# Designing a minibinder against a RES domain-containing protein

The target is a RES domain-containing protein from Niveispirillum lacus, and the sequence used may be just one domain of it. The binding site combines a short, largely nonpolar helical patch with a strand near the C-terminus.

Target sequence: MFGNYQPRVAAANVPAGTRLYRGAWRANPCLALDDIQEPRFFSRSRETAMQYARWVPTPAPSGAPYLISAEVSHEIAVARITDVRRLVEIGWNTWPNGLNPQGWQRTLLVPLLSRMAGTAYAGYECTDNDEVLLMQPTAVMANIEVYGLPL

Starting binder, 73 residues: GEEVINKVLSYFAKDALKIELLDESEEDGKLRYVYRVEFPEDKGRKRFIKVTIILDPENGDKVLAIKIRKYFE

Folding the sequences together gives this model.
Amino acid sequence: MFGNYQPRVAAANVPAGTRLYRGAWRANPCLALDDIQEPRFFSRSRETAMQYARWVPTPAPSGAPYLISAEVSHEIAVARITDVRRLVEIGWNTWPNGLNPQGWQRTLLVPLLSRMAGTAYAGYECTDNDEVLLMQPTAVMANIEVYGLPL
Amino acid sequence: GEEVINKVLSYFAKDALKIELLDESEEDGKLRYVYRVEFPEDKGRKRFIKVTIILDPENGDKVLAIKIRKYFE
């Protein structure tokens, strides 16, 4: 799978009260909330999440843009990966068939991180963006809100 | 209406023991409903969510917002 490669990680914290955002194009806001039931990327930037909410795949399904906004309920530890591009490159080149980039991250990367940390981390983040992958969003979030966005 | 509210609650209340309407109000032409949903105990703690639903009655009862707060007792 990844052979002997181990990602370089440093412990980082997300303080309680930090707002995290996720944009989604969905038929209704209840379906947008389904996103928080599984490991998902969230952004610290509301603007970035709003851009993702308006990204419509081709062919475009019927729907509308929604924003999920939530607060981190308590300080959580995340793995800050400093060589994530190398990890993605290795994974993508090793398993190109049948996997999309986000699919391989959830299928391969998340189990790898769980084994490395013994579930010490609630998720991971990269040094070069404002996104956090949360392994169990509902376990670490409170005051969850979903709204429709203008087009 | 009631049909839209029931649909929203079906996403959050599948395993619920009780659903209670806490508040029903109107502000700026939008309808606001607040529900408390009780779930089975988890390790001796009762689990609840408070669900606030905002509807636009002038646009076919379109759901404008959903707010969820988890808590335990």
């Amino acid at each position: 799978m990844f052979g002997n490669y181990q990602p370089r990680v440093a412990a980082a914290n997300v303080p309680a009260g930090t707002r995290l955002y996720r944009g989604a194009w969905r038929a209704n806001p209840c379906l947008a909330l389904d996103d928080i039931q599984e490991p998902r990327f969230f952004s610290r930037s509301r603007e970035t999440a709003m851009q993702y909410a308006r990204w419509v795949p081709t062919p475009a399904p019927s729907g509308a843009p929604y924003l999920i906004s939530a607060e981190v309920s308590h300080e959580i530890a995340v793995a800050r990966i400093t060589d994530v591009r190398r990890l993605v490159e290795i994974g993508w080149n090793t398993w190109p068939n049948g996997l999309n980039p986000q699919g391989w991250q959830r299928t391969l990367l998340v189990p790898l991180l769980s084994r490395m940390a013994g579930t010490a981390y609630a998720g991971y983040e990269c040094t070069d963006n404002d996104e956090v992958l949360l392994m169990q969003p509902t376990a670490v979030m409170a005051n969850i809100e979903v709204y429709g966005l203008p087009l | 209406g009631e049909e839209v509210i029931n649909k929203v609650l079906s996403y959050f209340a599948k395993d619920a023991l009780k659903i209670e309407l806490l508040d029903e109000s109107e502000e700026d032409g939008k309808l606001r409903y607040v529900y408390r949903v009780e779930f089975p105990e988890d390790k001796g703690r009762k689990r609840f969510i408070k669900v606030t639903i905002i509807l636009d009655p002038e646009n076919g009862d379109k759901v404008l917002a959903i707010k969820i707060r988890k808590y335990f007792e």

The target's helical patch includes P29, C30, L33, D34 and I36. Its strand runs from A142 to G148, shortly after T138.

In the starting binder, helix 1 rests V8 and Y11 against target C30, and F12 against target L33. Binder strand 4 pairs with the target strand through backbone hydrogen bonds from I66 and I68.

All structures and effects on binding described here come from computation rather than measurement. Each step mutates the binder, starting from the best design so far, and is judged against that design.

## Step 1: K67Q

Problem: What happens when K67 on binder strand 4 becomes a neutral glutamine?

Solution: Predicted affinity holds about level, and the starting design stays. The lysine lies against target E145. The variant cannot be placed reliably, so its contacts are unknown, but the positive charge appears dispensable.

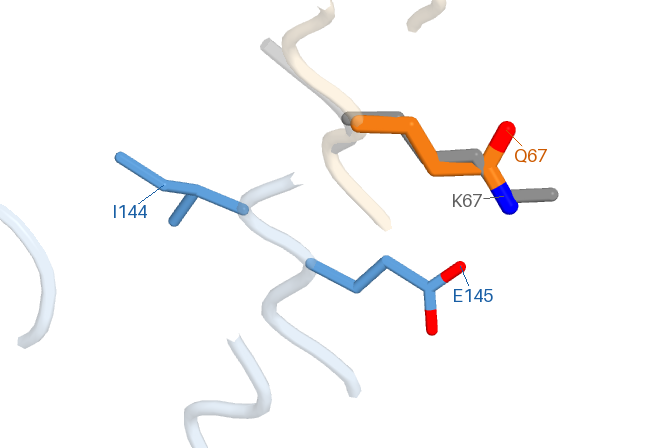
K67Q near target I144 and E145, with the old side chain gray, the new one orange and target residues blue. Throughout, dashed lines are the polar contacts of just the one model drawn; a bond that most other predictions lack is treated as absent in the text.

## Step 2: L64E

Problem: How does a negative charge fare in place of L64 on binder strand 4?

Solution: It is expected to make little difference and is not kept. The leucine only grazes target V146, Y147 and G148, so there may be little to lose. The glutamate's placement is uncertain.

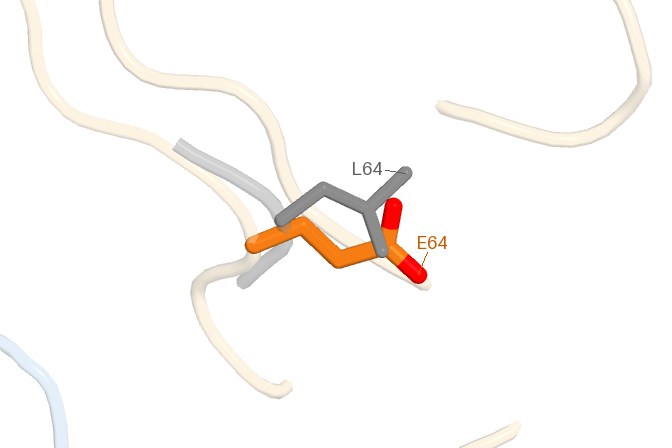
L64E, with no target residue near enough to draw.

## Step 3: V8S, K67H and I68R

Problem: What follows from putting serine in binder helix 1 and histidine and arginine in strand 4?

Solution: Predicted affinity falls, and the set is dropped. Originally, binder V8 touches target C30, K67 meets target E145, and I68 pairs with the backbone of target I144. Replacing two nonpolar side chains may be costly, but the variant has no dependable pose and this step isolates no mutation.

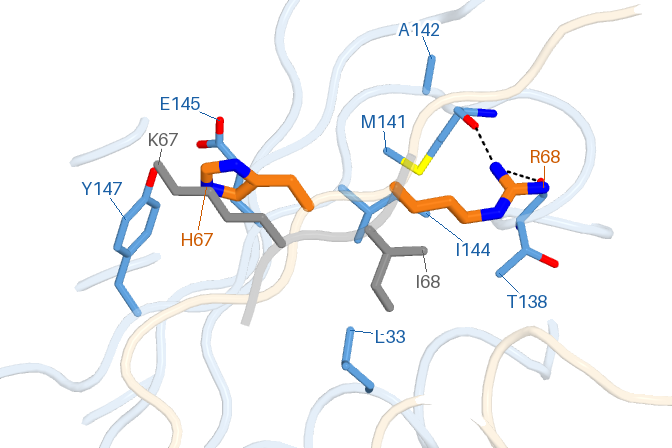
I68R and K67H near target L33, I144 and E145.

## Step 4: I66L

Problem: What does exchanging I66 on binder strand 4 for its isomer leucine do?

Solution: Predicted binding hardly moves, so isoleucine stays. Leucine keeps the backbone hydrogen bond to target V146 but loses the packing against target P29 and L33. That exact side-chain fit seems to be optional.

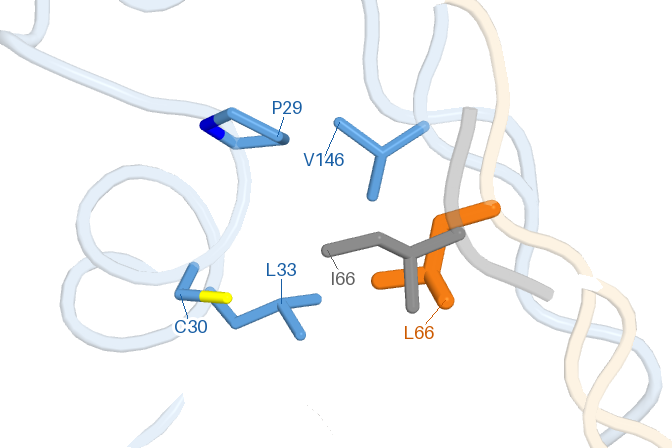
I66L beside target P29, C30, L33 and V146.

## Step 5: F12Y, I66K and I68M

Problem: How does the binder respond to an added hydroxyl in helix 1, with lysine and methionine in strand 4?

Solution: The combination is expected to hurt and is discarded. Binder F12 and I66 both lean on target L33 beforehand, while I68 bonds to the backbone of target I144. The variant's contacts are unresolved. A charge beside the nonpolar patch is one possible cause among the three changes.

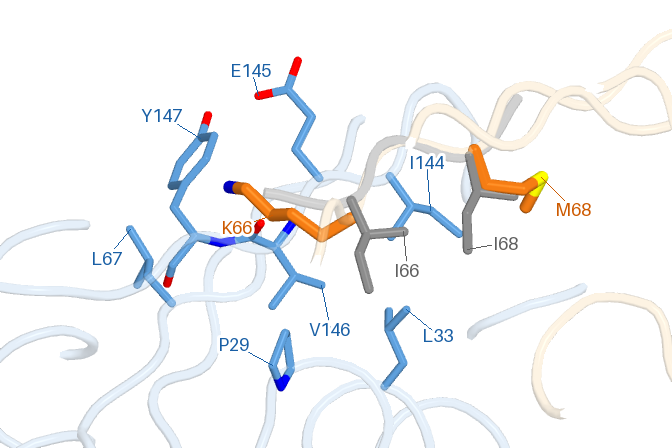
I66K and I68M, laid onto the earlier design's pose, near target P29, L33, I144 and V146.

## Step 6: I66R

Problem: What is the effect of arginine alone at binder position 66?

Solution: Predicted affinity drops, and isoleucine is retained. No trustworthy pose emerges, but the original side chain sits against target P29 and L33, which offer a charge no partner. Since leucine is tolerated, the position probably prefers a nonpolar residue.

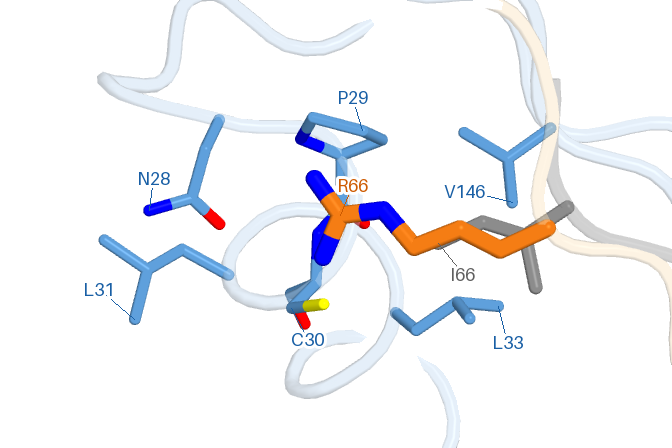
I66R, laid onto the earlier design's pose, near target P29, C30, L33 and V146.

## Step 7: K67H

Problem: What does histidine at binder position 67 do by itself?

Solution: This mutation is expected to hurt, so it is left out. Whether histidine preserves the contact with target E145 is unclear, because the variant's placement is uncertain. Glutamine is tolerated, which suggests that the ring's shape matters more than the lost charge.

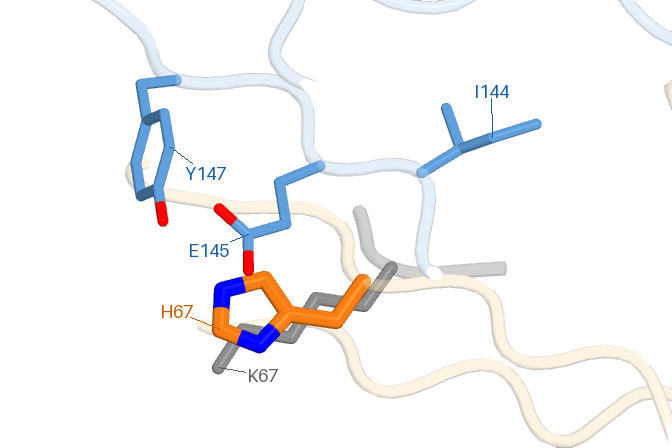
K67H beside target I144, E145 and Y147.

## Step 8: K70R

Problem: What happens when K70 on binder strand 4 becomes another basic residue, arginine?

Solution: Predicted affinity is essentially unchanged, and lysine stays. Both side chains donate a hydrogen bond to the backbone of target T138. Arginine also reaches the backbone of target M141, with no evident benefit.

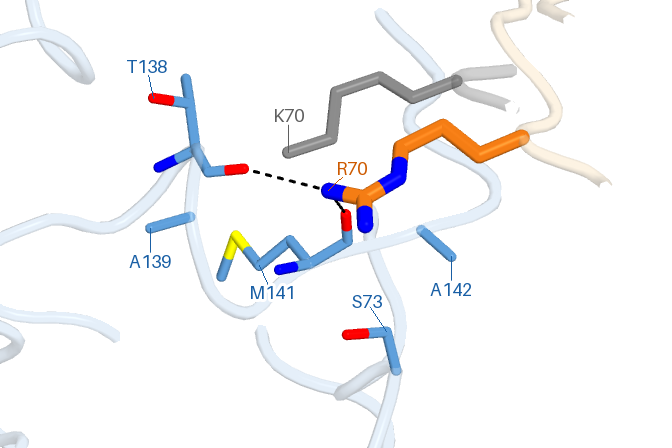
K70R near target T138, A139, M141 and A142.

## Step 9: F39H

Problem: What comes of replacing F39, in a binder loop, with the more polar histidine?

Solution: Predicted affinity rises, making this the best design so far. Neither residue has a steady contact with the target, but helix 1 engages differently. Binder K7 now touches target C30, while binder Y11 hydrogen-bonds to the C30 backbone and meets target L33. Binder V8 loses its contact with C30, and F12 its contact with L33. The benefit is presumably indirect.

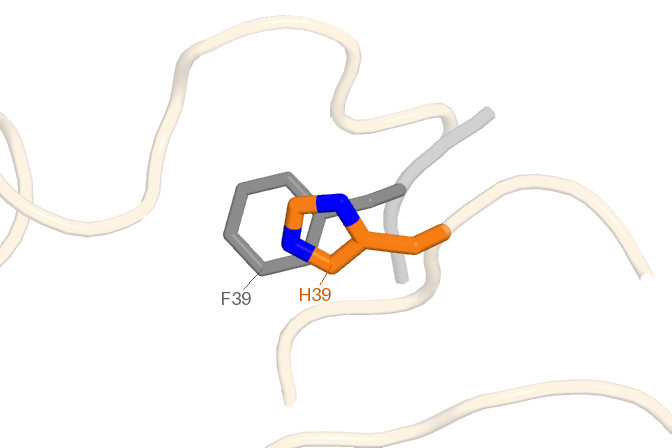
F39H, with no target residue within drawing range.

## Step 10: K30E

Problem: How does a charge reversal on binder strand 2 affect the F39H design?

Solution: K30E is expected to help, and it joins F39H in the best design so far. Neither lysine nor glutamate consistently touches the target, so the contacts do not explain the gain.

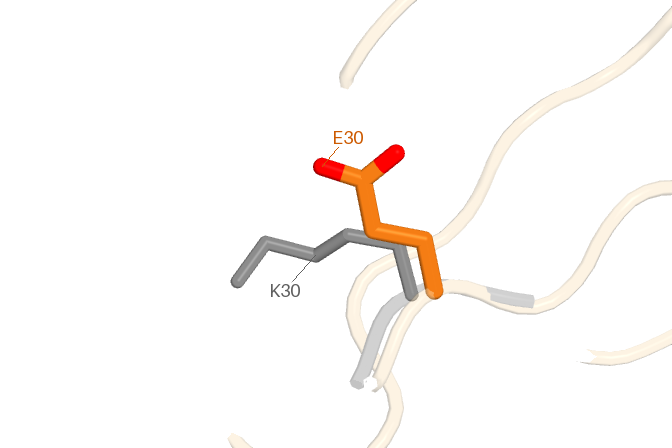
K30E, with no target residue close enough to show.

## Step 11: L21K, R36E and K50E

Problem: What results from adding a lysine on binder strand 1 and reversing charges on strands 2 and 3?

Solution: Predicted affinity rises sharply, and all three mutations are carried forward. None of these positions contacts the target steadily, before or after.

Elsewhere, binder E3 and V4 settle against target C30, and binder K7 hydrogen-bonds to its backbone as Y11 lets go of it. A backbone bond between binder L64 and target G148 also disappears. The mutations may act by reseating helix 1, though none can be credited individually.

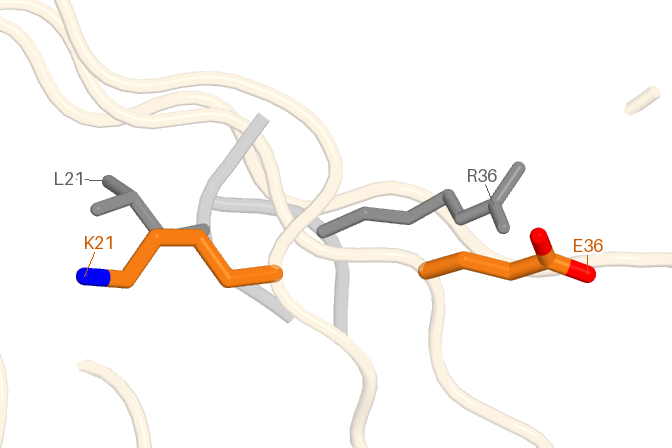
L21K and R36E, with the old binder laid onto the new pose and no target residue near enough to draw.

## Step 12: L64M

Problem: How does a flexible methionine fare at position 64 of this updated binder?

Solution: Little change in binding is expected, and leucine remains. Both residues merely brush target P29, V146, Y147 and G148, which probably leaves little to distinguish them.

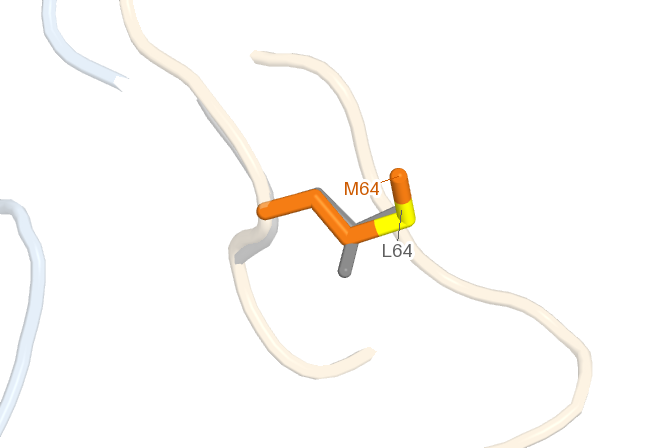
L64M, with no target residue close enough to appear.

## Step 13: L64I

Problem: What about isoleucine, which branches nearer the backbone, at binder position 64?

Solution: Predicted affinity stays level, and the mutation is not adopted. Isoleucine skims the same target residues as leucine. With glutamate and methionine also neutral in their own steps, this position looks permissive.

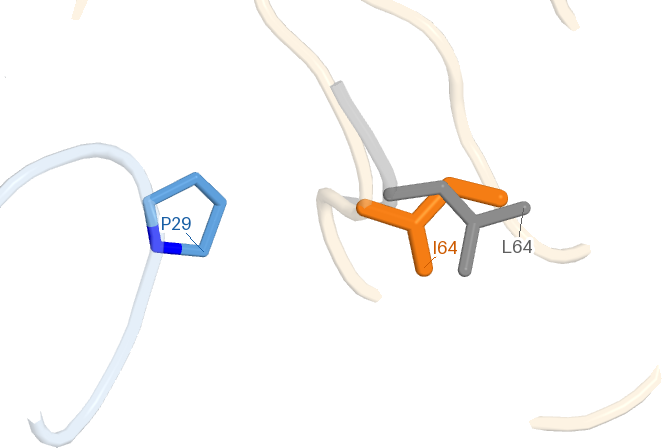
L64I near target P29.

## Step 14: E3Y, L64E and K70F

Problem: What happens with aromatic rings in binder helix 1 and strand 4, plus glutamate at position 64?

Solution: Predicted affinity falls steeply, and the set is rejected. Binder position 3 still touches target C30, and position 64 stays peripheral. Binder F70 rests on target A142 but lacks K70's hydrogen bonds to the backbones of target T138 and A142. Binder K7 also loses contact with target L33. The missing bonds are a plausible cause, although K70F is not tested alone.

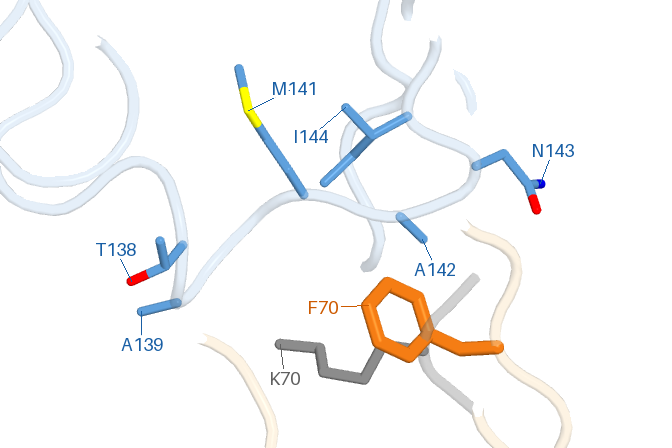
K70F near target T138, M141, A142 and N143.

## Step 15: V4Y, K7Y and R69L

Problem: How do two tyrosines in binder helix 1 and a leucine in strand 4 perform?

Solution: Together they are expected to hurt greatly, so none is kept. Both tyrosines touch target C30. Binder Y7 hydrogen-bonds to target D34, but K7's salt bridge to D34 and its bond to the C30 backbone are gone. Binder E3 and Y11 also lose their packing on target C30 and I36, respectively.

Binder L69 presses on target N143, which arginine only grazes, and binder L64 regains its backbone bond to target G148. The losses along the helix seem to outweigh these gains.

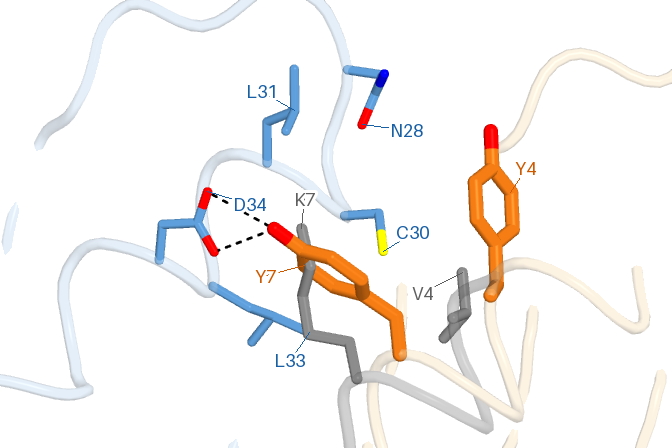
K7Y and V4Y near target C30, L33 and D34.

## Step 16: E3S, K67R and I68W

Problem: What does serine in binder helix 1 do alongside arginine and tryptophan in strand 4?

Solution: A large fall in predicted affinity rules the set out. Beforehand, binder E3 touches target C30, K67 makes only glancing contact, and I68 lies against target L33 while pairing with target I144. Tryptophan may be too bulky there, but with three mutations and no reliable pose, that is conjecture.

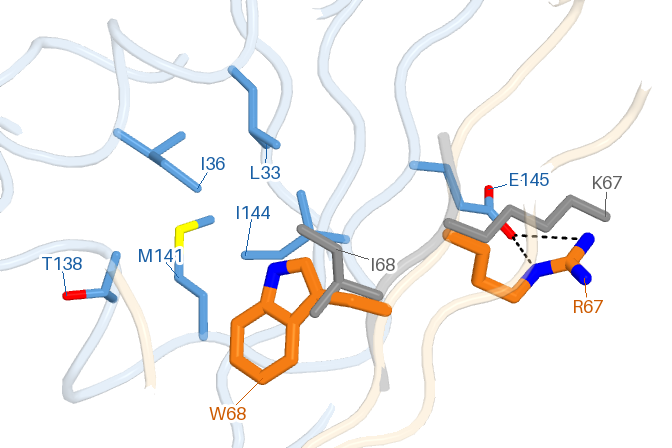
I68W and K67R near target L33, I36, I144 and E145.

## Step 17: I68A

Problem: What happens when I68 on binder strand 4 is trimmed to alanine?

Solution: Predicted affinity falls a long way, and isoleucine stays. Alanine keeps the backbone bond to target I144 and adds one to target N143, but no longer reaches target L33. Helix 1 rearranges too: binder Y11 returns to target C30 and F12 to target L33, while binder E3 and V4 leave C30 and K7 loses its hydrogen bond there. Isoleucine's nonpolar bulk apparently provides something that backbone pairing cannot.

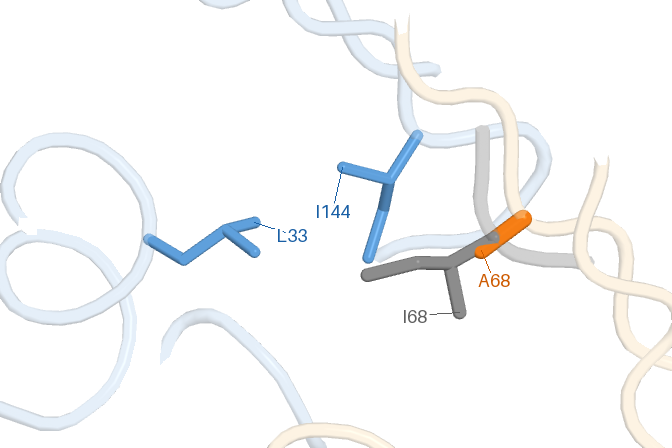
I68A beside target L33 and I144.

## The final design: L21K, K30E, R36E, F39H and K50E

The best design overall comes from step 11 and is predicted to bind far better than the start. None of its five mutations makes steady contact with the target.

Final sequence: GEEVINKVLSYFAKDALKIEKLDESEEDGELRYVYEVEHPEDKGRKRFIEVTIILDPENGDKVLAIKIRKYFE

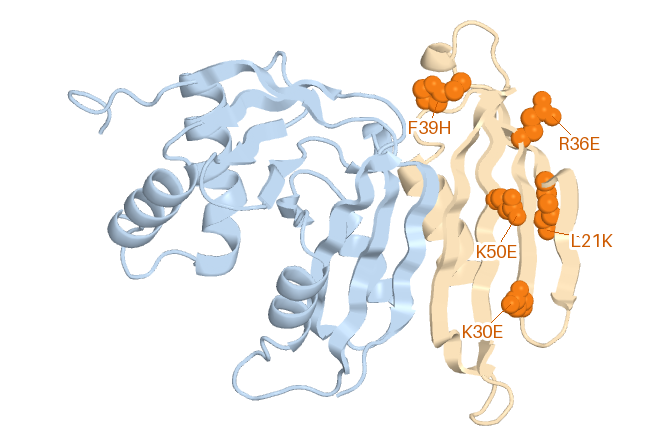
The final complex, with the target pale blue, the binder pale orange and side chains that differ from the start as orange spheres.

## What this target wants from a binder

The predictions favor a binder strand whose positions 66, 68 and 70 pair with the backbones of target V146, I144 and A142. They favor isoleucine or leucine at 66, isoleucine at 68 against target L33, and lysine or arginine at 70 to reach the backbone of target T138. Binder V63 and A65 add nonpolar contacts with target P29 and Y147.

On helix 1, the favored arrangement sets binder E3, V4 and K7 around target C30, with K7's positive charge meeting target D34. The aromatic binder residues Y11 and F12 cover the area around target I36, and Y11 also hydrogen-bonds to D34.

The predictions argue against arginine at binder position 66, histidine at 67 and alanine at 68. Less certainly, because the evidence comes from combined mutations, they disfavor aromatics at 7 or 70 and charged or very bulky residues at 68. Position 64 tolerates variety, while the predicted gains come from keeping the contact residues and changing positions outside the interface.